A phenylalanine near the end of a helix is the most distinctive residue of the site considered here, a largely helical surface on a STAS/SEC14 domain-containing protein from Alphaproteobacteria. The binder is an 80-residue miniprotein.

Target sequence: MLQTAHDPDTDGRVVFELQEDGILVVRYTGDITLDLTEKSGDILLQHIAAGIRRILFDVAGCTPVFTPVSVLDEVRRIGRAAGKEARFCYLAPENMFTRHFMLIEAAAFNDGINVKFLADENEAKAWLIGD

Starting binder: SMTPEEKRKTVEKVKIIMNKFKGRFKERKAEGDEDYVVAVKEIIRELKKRLLAVMAQGLSDDVGAIAEQVLKDMNEVLNQ

This is the structural model for those sequences.
């Protein structure tokens, strides 16, 4: 069962898939607005409330149409709800969204949230599941 | 309280993050990216609180020297 969110003003889409290994895969495509990020964050919080703690953000197919700073409140909101036992991995080619990832990394560190940035999906899933 | 190894890892991670920000902050400020400047300063203030808390627990001489340099870098950015 797939959940989706979309922005009526752009081609942006977010697709949620809870896989059998317990990883929630969140795939972003197109132009992702801050509004879409907030809508997808609400869906993500529902999964976190249901106990999901292993999240893969596949961002390789998207373009953020928001500034790096504008996403920090959402990152903090999600990370604080999930807590220190959760793991989040951003799946993207190296050097993609460098400004965004620098701010996300630092904010996650401040909150004690486990975040990693990897380019290979198999490696990302191995880290999300690992001890 | 933190073990000495946990303290070292924390100080070294804060140093890495600060080096990334220090390397780009002057350029982004000169470009007029005020939202970035505000966000970086807010993050650095939070990092500084964490660094000071670790320093207050006591550090070895080598880790302490690293922490003091990082604190100086933080203050230089915050004062811009």
């Amino acid at each position: 069962m797939l959940q989706t969110a979309h922005d009526p003003d752009t081609d942006g889409r977010v697709v949620f898939e809870l896989q059998e290994d317990g990883i929630l895969v969140v795939r972003y495509t197109g132009d992702i607005t801050l509004d879409l990020t907030e809508k997808s964050g609400d869906i993500l919080l529902q999964h976190i409330a249901a106990g999901i703690r292993r999240i893969l953000f596949d961002v390789a197919g998207c373009t953020p149409v928001f500034t790096p700073v504008s996403v920090l409140d959402e990152v903090r909101r999600i990370g604080r709800a999930a807590g220190k036992e959760a793991r989040f991995c951003y799946l993207a080619p190296e050097n993609m969204f460098t400004r965004h990832f620098m701010l996300i990394e630092a904010a996650a560190f401040n909150d004690g949230i486990n975040v990693k940035f990897l380019a290979d999906e198999n490696e990302a899933k191995a880290w999300l599941i690992g001890d | 309280s933190m073990t000495p190894e946990e303290k070292r890892k924390t100080v070294e991670k804060v140093k890495i993050i600060m080096n990334k920000f220090k390397g780009r902050f002057k350029e982004r400020k000169a470009e007029g990216d005020e939202d970035y400047v505000v966000a970086v300063k807010e993050i650095i203030r939070e990092l500084k609180k964490r660094l000071l808390a670790v320093m207050a627990q006591g550090l070895s001489d080598d880790v302490g020297a690293i922490a003091e340099q990082v604190l100086k870098d933080m203050n230089e950015v915050l004062n811009q």

Nothing here was measured: structures and outcomes alike are computed predictions. Each mutant is built on the reference, the best binder so far, and compared with it. Mutated positions always belong to the binder.

## Mutant 1

The starting binder has no reliable placement on the target. What follows from K to N at position 13, F to L at 21, D to M at 35 and I to Y at 43?

Result: The mutant is predicted to bind more weakly. It has no trustworthy pose either, so contacts cannot explain why.

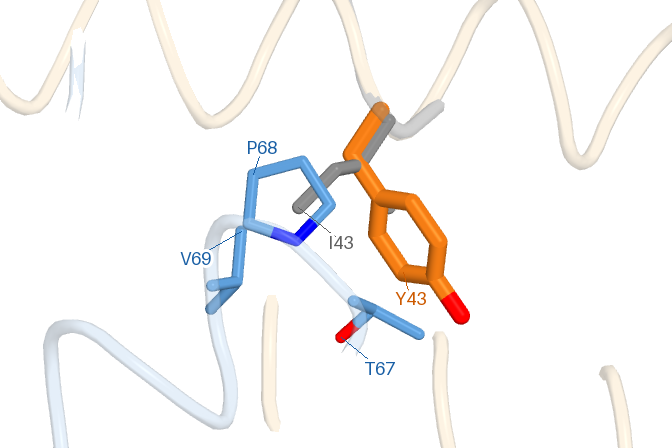
I to Y at position 43 near target T67, P68 and V69, with the old binder overlaid on the new pose (old side chain gray, new orange, target blue). Here and below, any dashes link polar atoms that lie close in one sampled model; some don't hold up in repeat predictions, and the text doesn't count them.

## Mutant 2

Does K to M at position 13, which removes a positive charge, matter on its own?

Result: Predicted binding stays about the same, and the placement remains uncertain.

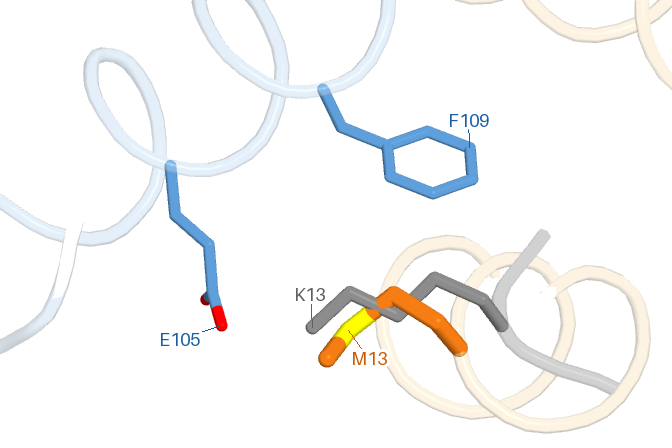
K to M at position 13, with target E105 and F109.

## Mutant 3

What about keeping the charge, with K to R at position 13?

Result: Again the prediction hardly moves and no dependable pose appears, so lysine stays.

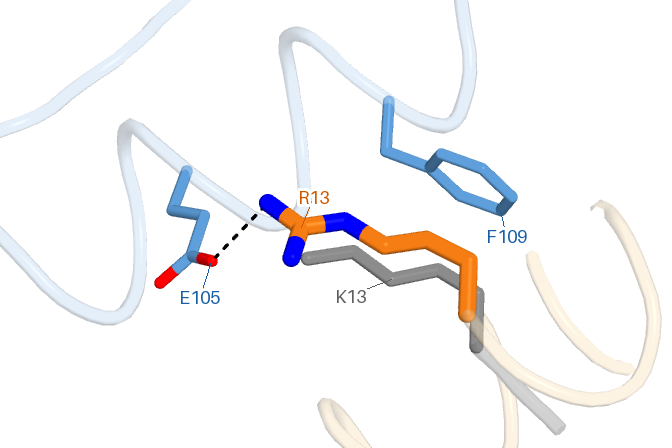
K to R at position 13, with target E105 and F109.

## Mutant 4

How does the binder respond to I to V at position 17, E to Y at 46, L to D at 47 and R to D at 50?

Result: It is predicted to bind more weakly, with no reliable contacts to suggest a cause.

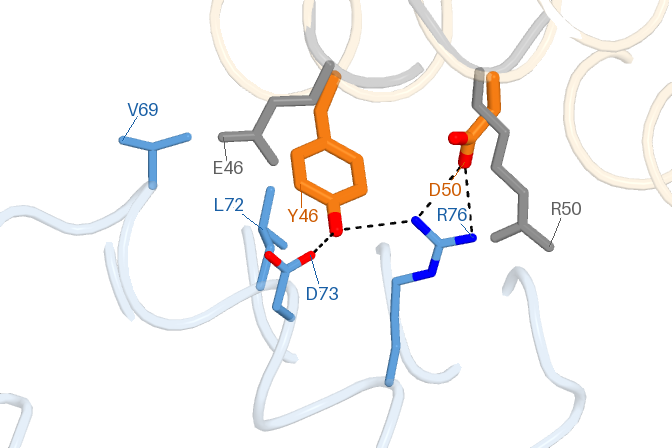
E to Y at position 46 and R to D at 50 near target V69, L72, D73 and R76, with the old binder overlaid.

## Mutant 5

What comes of K to Y at position 13, I to L at 43, E to T at 46 and R to I at 50?

Result: Weaker binding is predicted. The pose is still unresolved, and no single mutation can be blamed.

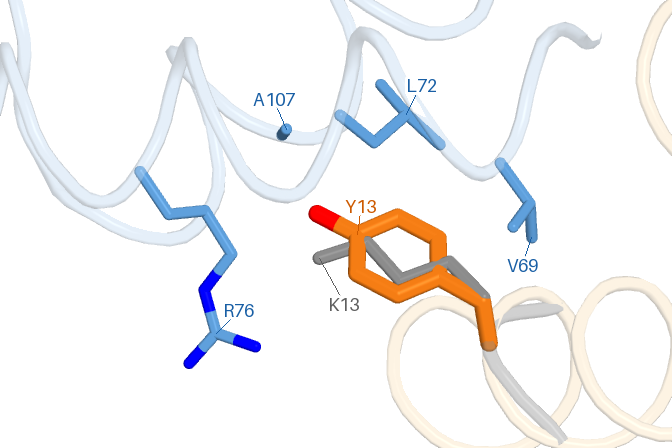
K to Y at position 13 near target V69, L72, R76 and A107, with the old binder overlaid.

## Mutant 6

The start, with its unknown contacts, is still the reference. What does R to L at position 24, in the first helix, do?

Result: This mutant is predicted to bind far more tightly and becomes the reference. The binder now has a defined pose, with its L24 against target R99 and M102. Arginine was probably repelled by R99, whereas leucine can pack against methionine and the nonpolar stem of that arginine.

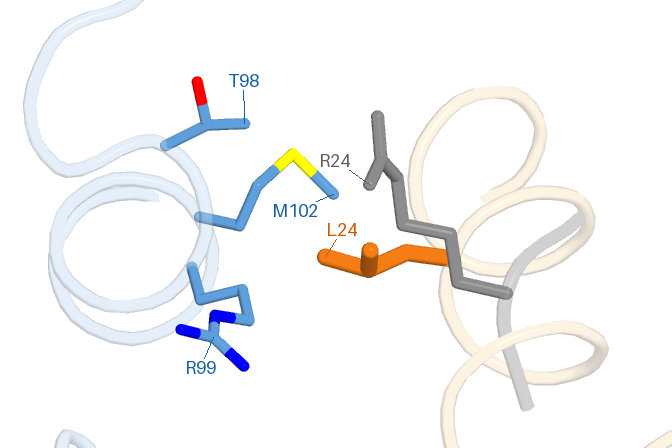
R to L at position 24, with target T98, R99 and M102.

## Mutant 7

Binder K20 rests on target M102 and forms a salt bridge with E105. What happens with K to L at position 20?

Result: Predicted binding is far weaker. The binder sits differently, with L20 against target L72, A107 and N110 and a backbone hydrogen bond to N110. The lost salt bridge may have helped set its orientation.

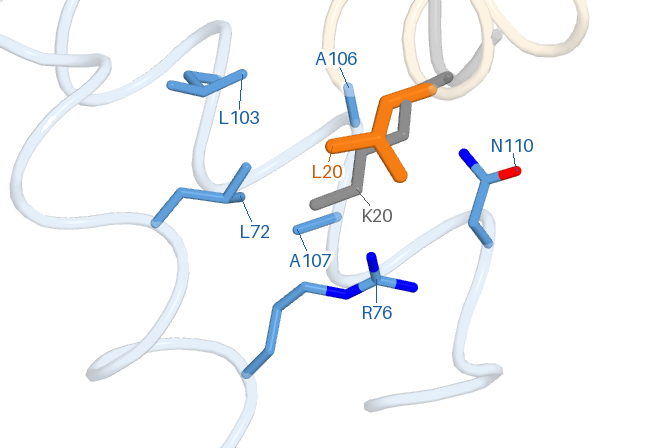
K to L at position 20 near target L72, A107 and N110, with the old binder overlaid.

## Mutant 8

Binder F21 covers target M102, L103 and A106. How does F to V at position 21 fare?

Result: The mutant is predicted to bind more weakly. Valine only grazes A106, and binder K13 loses its salt bridge to target E105. Valine seems too short for this nonpolar patch.

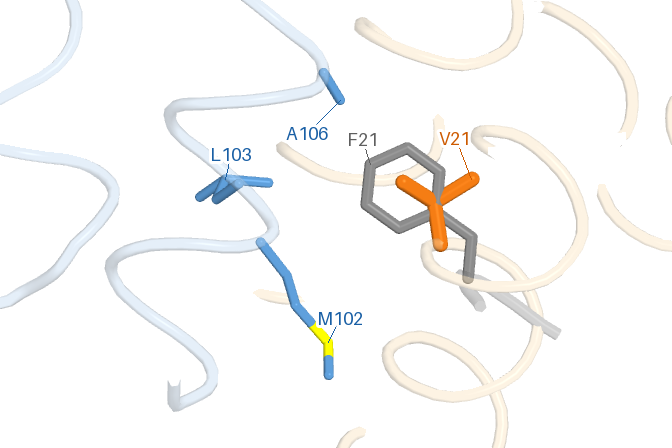
F to V at position 21, with target M102, L103 and A106.

## Mutant 9

On the second helix, binder L47 lies against target F109, the site's phenylalanine, and N110. What is the effect of L to H at position 47?

Result: Much weaker binding is predicted, and the pose becomes unreliable. Polar histidine is probably a poor substitute for leucine against the ring.

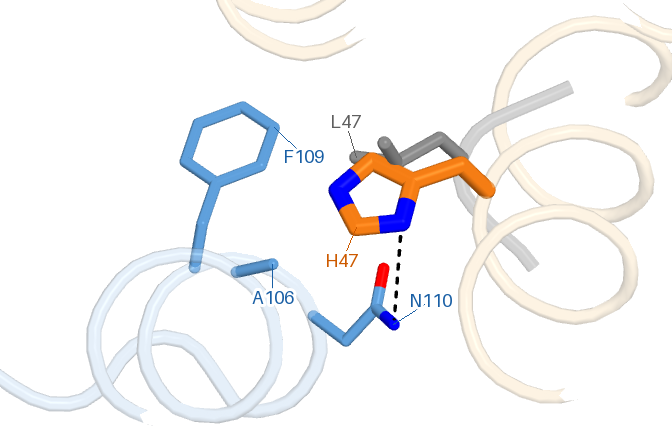
L to H at position 47, with target A106, F109 and N110.

## Mutant 10

Binder K20 pairs with target E105, while R28 lies by target R99, I43 touches target L103, A106 and N110, and R50 hydrogen-bonds to the backbone of target F109. What of K to I at position 20, R to Q at 28, I to K at 43 and R to F at 50?

Result: The combination is predicted to bind far more weakly and has no clear placement. Putting lysine on a nonpolar patch and removing polar links could both contribute.

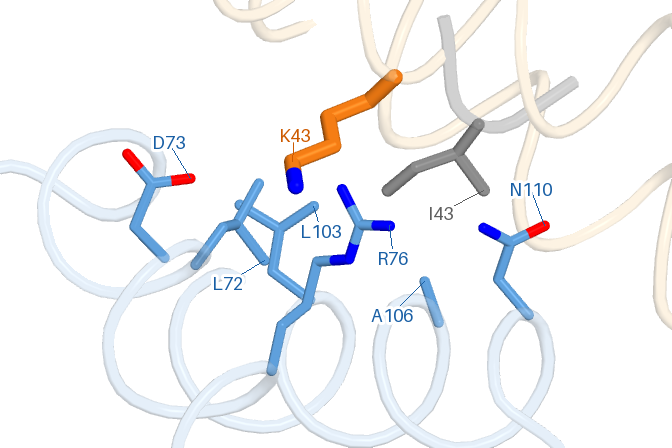
I to K at position 43, with target L72, R76, L103 and A106.

## Mutant 11

Binder K13 and K20 both pair with target E105, F21 covers the nonpolar patch, and R28 adjoins target R99. What follows from K to Y at position 13, K to M at 20, F to V at 21 and R to E at 28?

Result: Predicted binding weakens greatly. Binder E28 gains a salt bridge to R99, but both bridges to E105 vanish and V21 scarcely reaches the target. The losses apparently outweigh the gain.

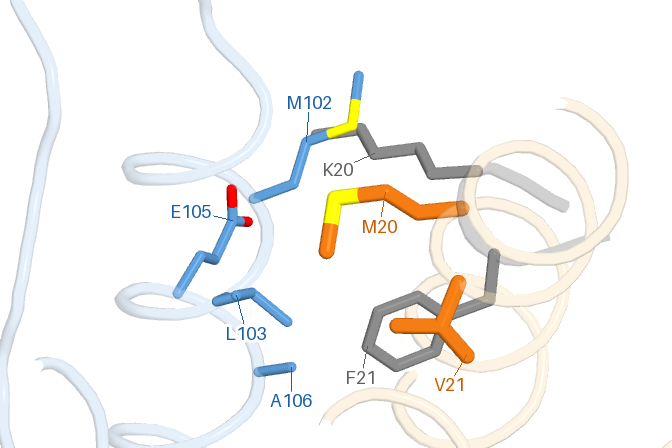
K to M at position 20 and F to V at 21, with target M102, L103, E105 and A106.

## Mutant 12

Binder V14, K20, R28 and I43 meet target F109, E105, R99 and the L103 region, respectively. How do V to L at position 14, K to R at 20, R to T at 28 and I to V at 43 compare?

Result: Predicted binding is essentially unchanged, and the reference stays. Binder R20 keeps the E105 bridge, L14 and T28 keep their partners, and V43 touches target L72 and A106. The key chemistry seems preserved.

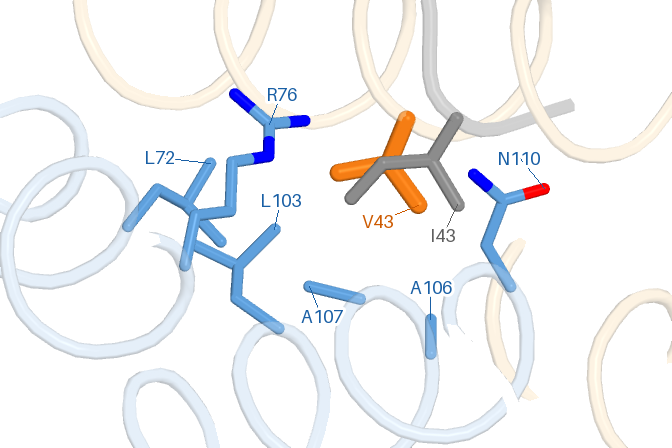
I to V at position 43, with target L72, L103 and A106.

## Mutant 13

Binder K13 and K20 bridge to target E105, while V40 brushes target L103 and I43 packs against it. What about K to H at positions 13 and 20, V to Y at 40 and I to Y at 43?

Result: The mutant is predicted to bind far more weakly, without a credible pose. Mostly neutral histidines may replace the lysines poorly, and two tyrosines may crowd the interface.

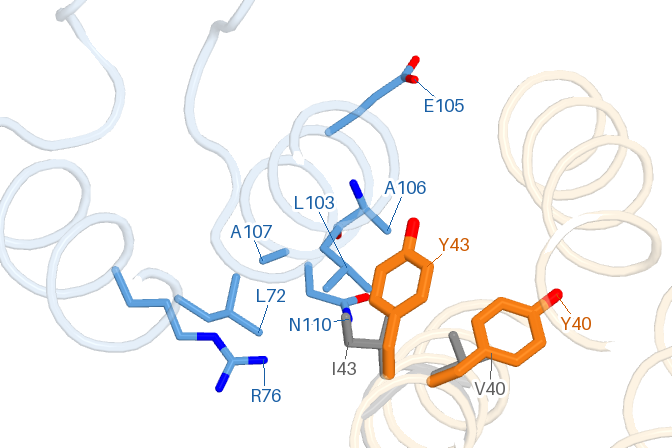
V to Y at position 40 and I to Y at 43, overlaid on the reference pose near target L72, L103 and A106.

## Mutant 14

Binder I43 contacts target L103 and A106, and its backbone hydrogen-bonds to target N110. Does I to L at position 43, a change of branching alone, matter?

Result: Far tighter binding is predicted, making this the reference. Leucine keeps those contacts and adds target A107, while binder I17 reaches target E105. Its shape probably fits this surface better. Mutant 5 also carried it, but among other mutations and without L24.

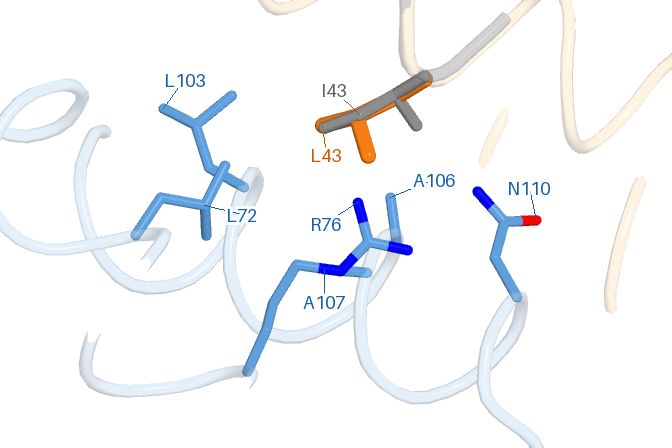
I to L at position 43, with target L103, A106, A107 and N110.

## Mutant 15

Binder E46 forms a salt bridge with target R76, touches N110 and sits near the like-charged D111. What does E to W at position 46 bring?

Result: The binder is predicted to bind far more weakly and loses its defined pose. The missing salt bridge, the added bulk or both may be responsible.

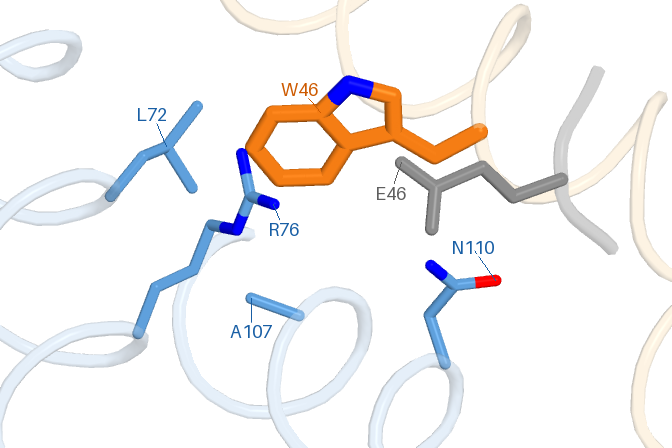
E to W at position 46, with target L72, R76, A107 and N110.

## Mutant 16

Binder Y36 touches target P68, V69, R99 and L103 and hydrogen-bonds to the R99 backbone. Binder V14 meets target F109, while F21 and L43 share target L103 and A106. What comes of V to F at position 14, F to L at 21, Y to W at 36 and L to I at 43?

Result: The set is predicted to bind more tightly and becomes the reference. Binder W36 gives up the hydrogen bond and target V69 but gains H100. F14 stays on target F109, L21 keeps target A106, and I43 meets target L72, A106 and A107. Elsewhere, binder E27 pairs with target R99, and binder D35 and A39 reach target P68. Broader packing may explain the gain, though no mutation can be credited alone.

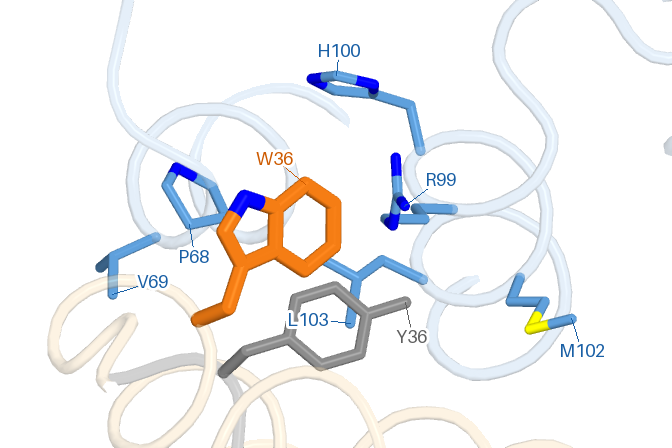
Y to W at position 36, with target P68, R99, H100 and L103.

## Mutant 17

Binder I17 spans target E105, A106 and F109, while binder K13, K20 and R28 meet target F109, E105 and R99, respectively. What follows from K to S at position 13, I to K at 17, K to I at 20 and R to D at 28?

Result: Predicted binding is far weaker, although binder K17 pairs with E105 and D28 with R99. Position 17 loses A106, position 20 loses its bridge, and binder L24 and E27 lose R99. New charge pairs apparently cannot repay these losses.

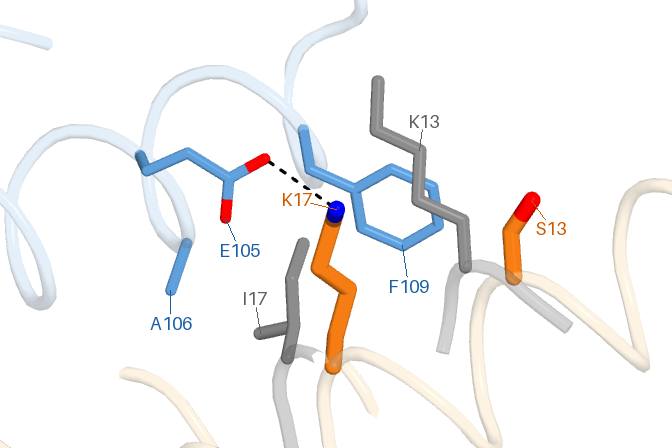
I to K at position 17 and K to S at 13, with target E105, A106 and F109.

## Mutant 18

Binder K20, L21, E27 and R50 engage target E105, A106, R99 and the F109 backbone, respectively. What happens with K to I at position 20, L to G at 21, E to Q at 27 and R to N at 50?

Result: This mutant is predicted to bind far more weakly. Binder I20 and G21 only skim target M102, Q27 has no lasting partner, and N50 hydrogen-bonds to target N110. Two lost salt bridges probably contribute, as may glycine, which offers little packing and tends to destabilize helices.

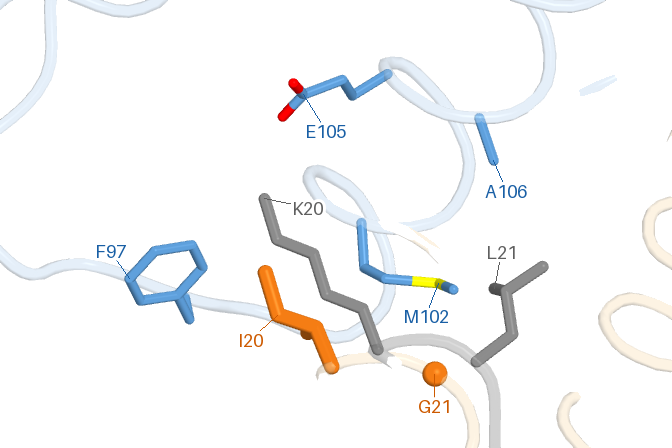
K to I at position 20 and L to G at 21, with target F97, M102, E105 and A106.

## What the target wants

The best design is mutant 16, predicted to bind far more tightly than the start and modelled with a confident interface. It carries V to F at position 14, F to L at 21, R to L at 24 and Y to W at 36.

Final binder: SMTPEEKRKTVEKFKIIMNKLKGLFKERKAEGDEDWVVAVKEIIRELKKRLLAVMAQGLSDDVGAIAEQVLKDMNEVLNQ

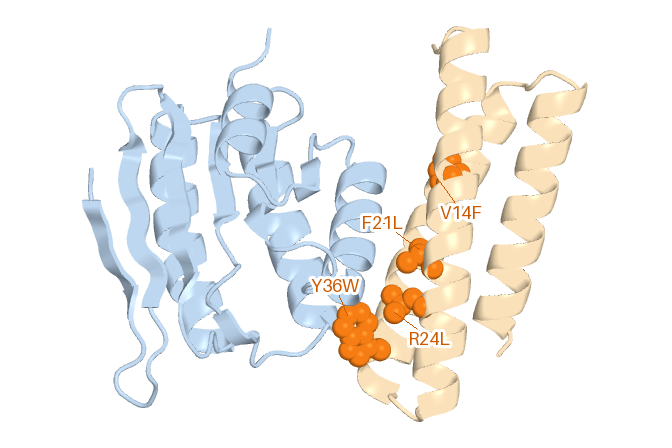
The final complex, with the target pale blue, the binder pale orange and side chains that differ from the start as orange spheres.

The predictions favor a nonpolar center on the binder. The clearest evidence supports leucine at 24, against target R99 and M102, and leucine at 43, against target A106 and A107. The best design has isoleucine at 43, and leucine is untested alongside its other mutations. Binder F14, I17 and L47 surround target F109, leucine or phenylalanine at 21 covers target A106, and a large aromatic at 36 lies against target P68 and L103.

Around that center, the predictions favor complementary polar groups: lysine or arginine at 20 for target E105 and glutamate at 46 for target R76. Less direct evidence supports glutamate at 27 for target R99 and arginine at 50 for the backbone of target F109. They disfavor arginine at 24, an uncharged residue at 20, a small one at 21, tryptophan at 46 and histidine at 47. Lysine at 17 and lysine or tyrosine at 43 also look unfavorable, though they appear only in combinations.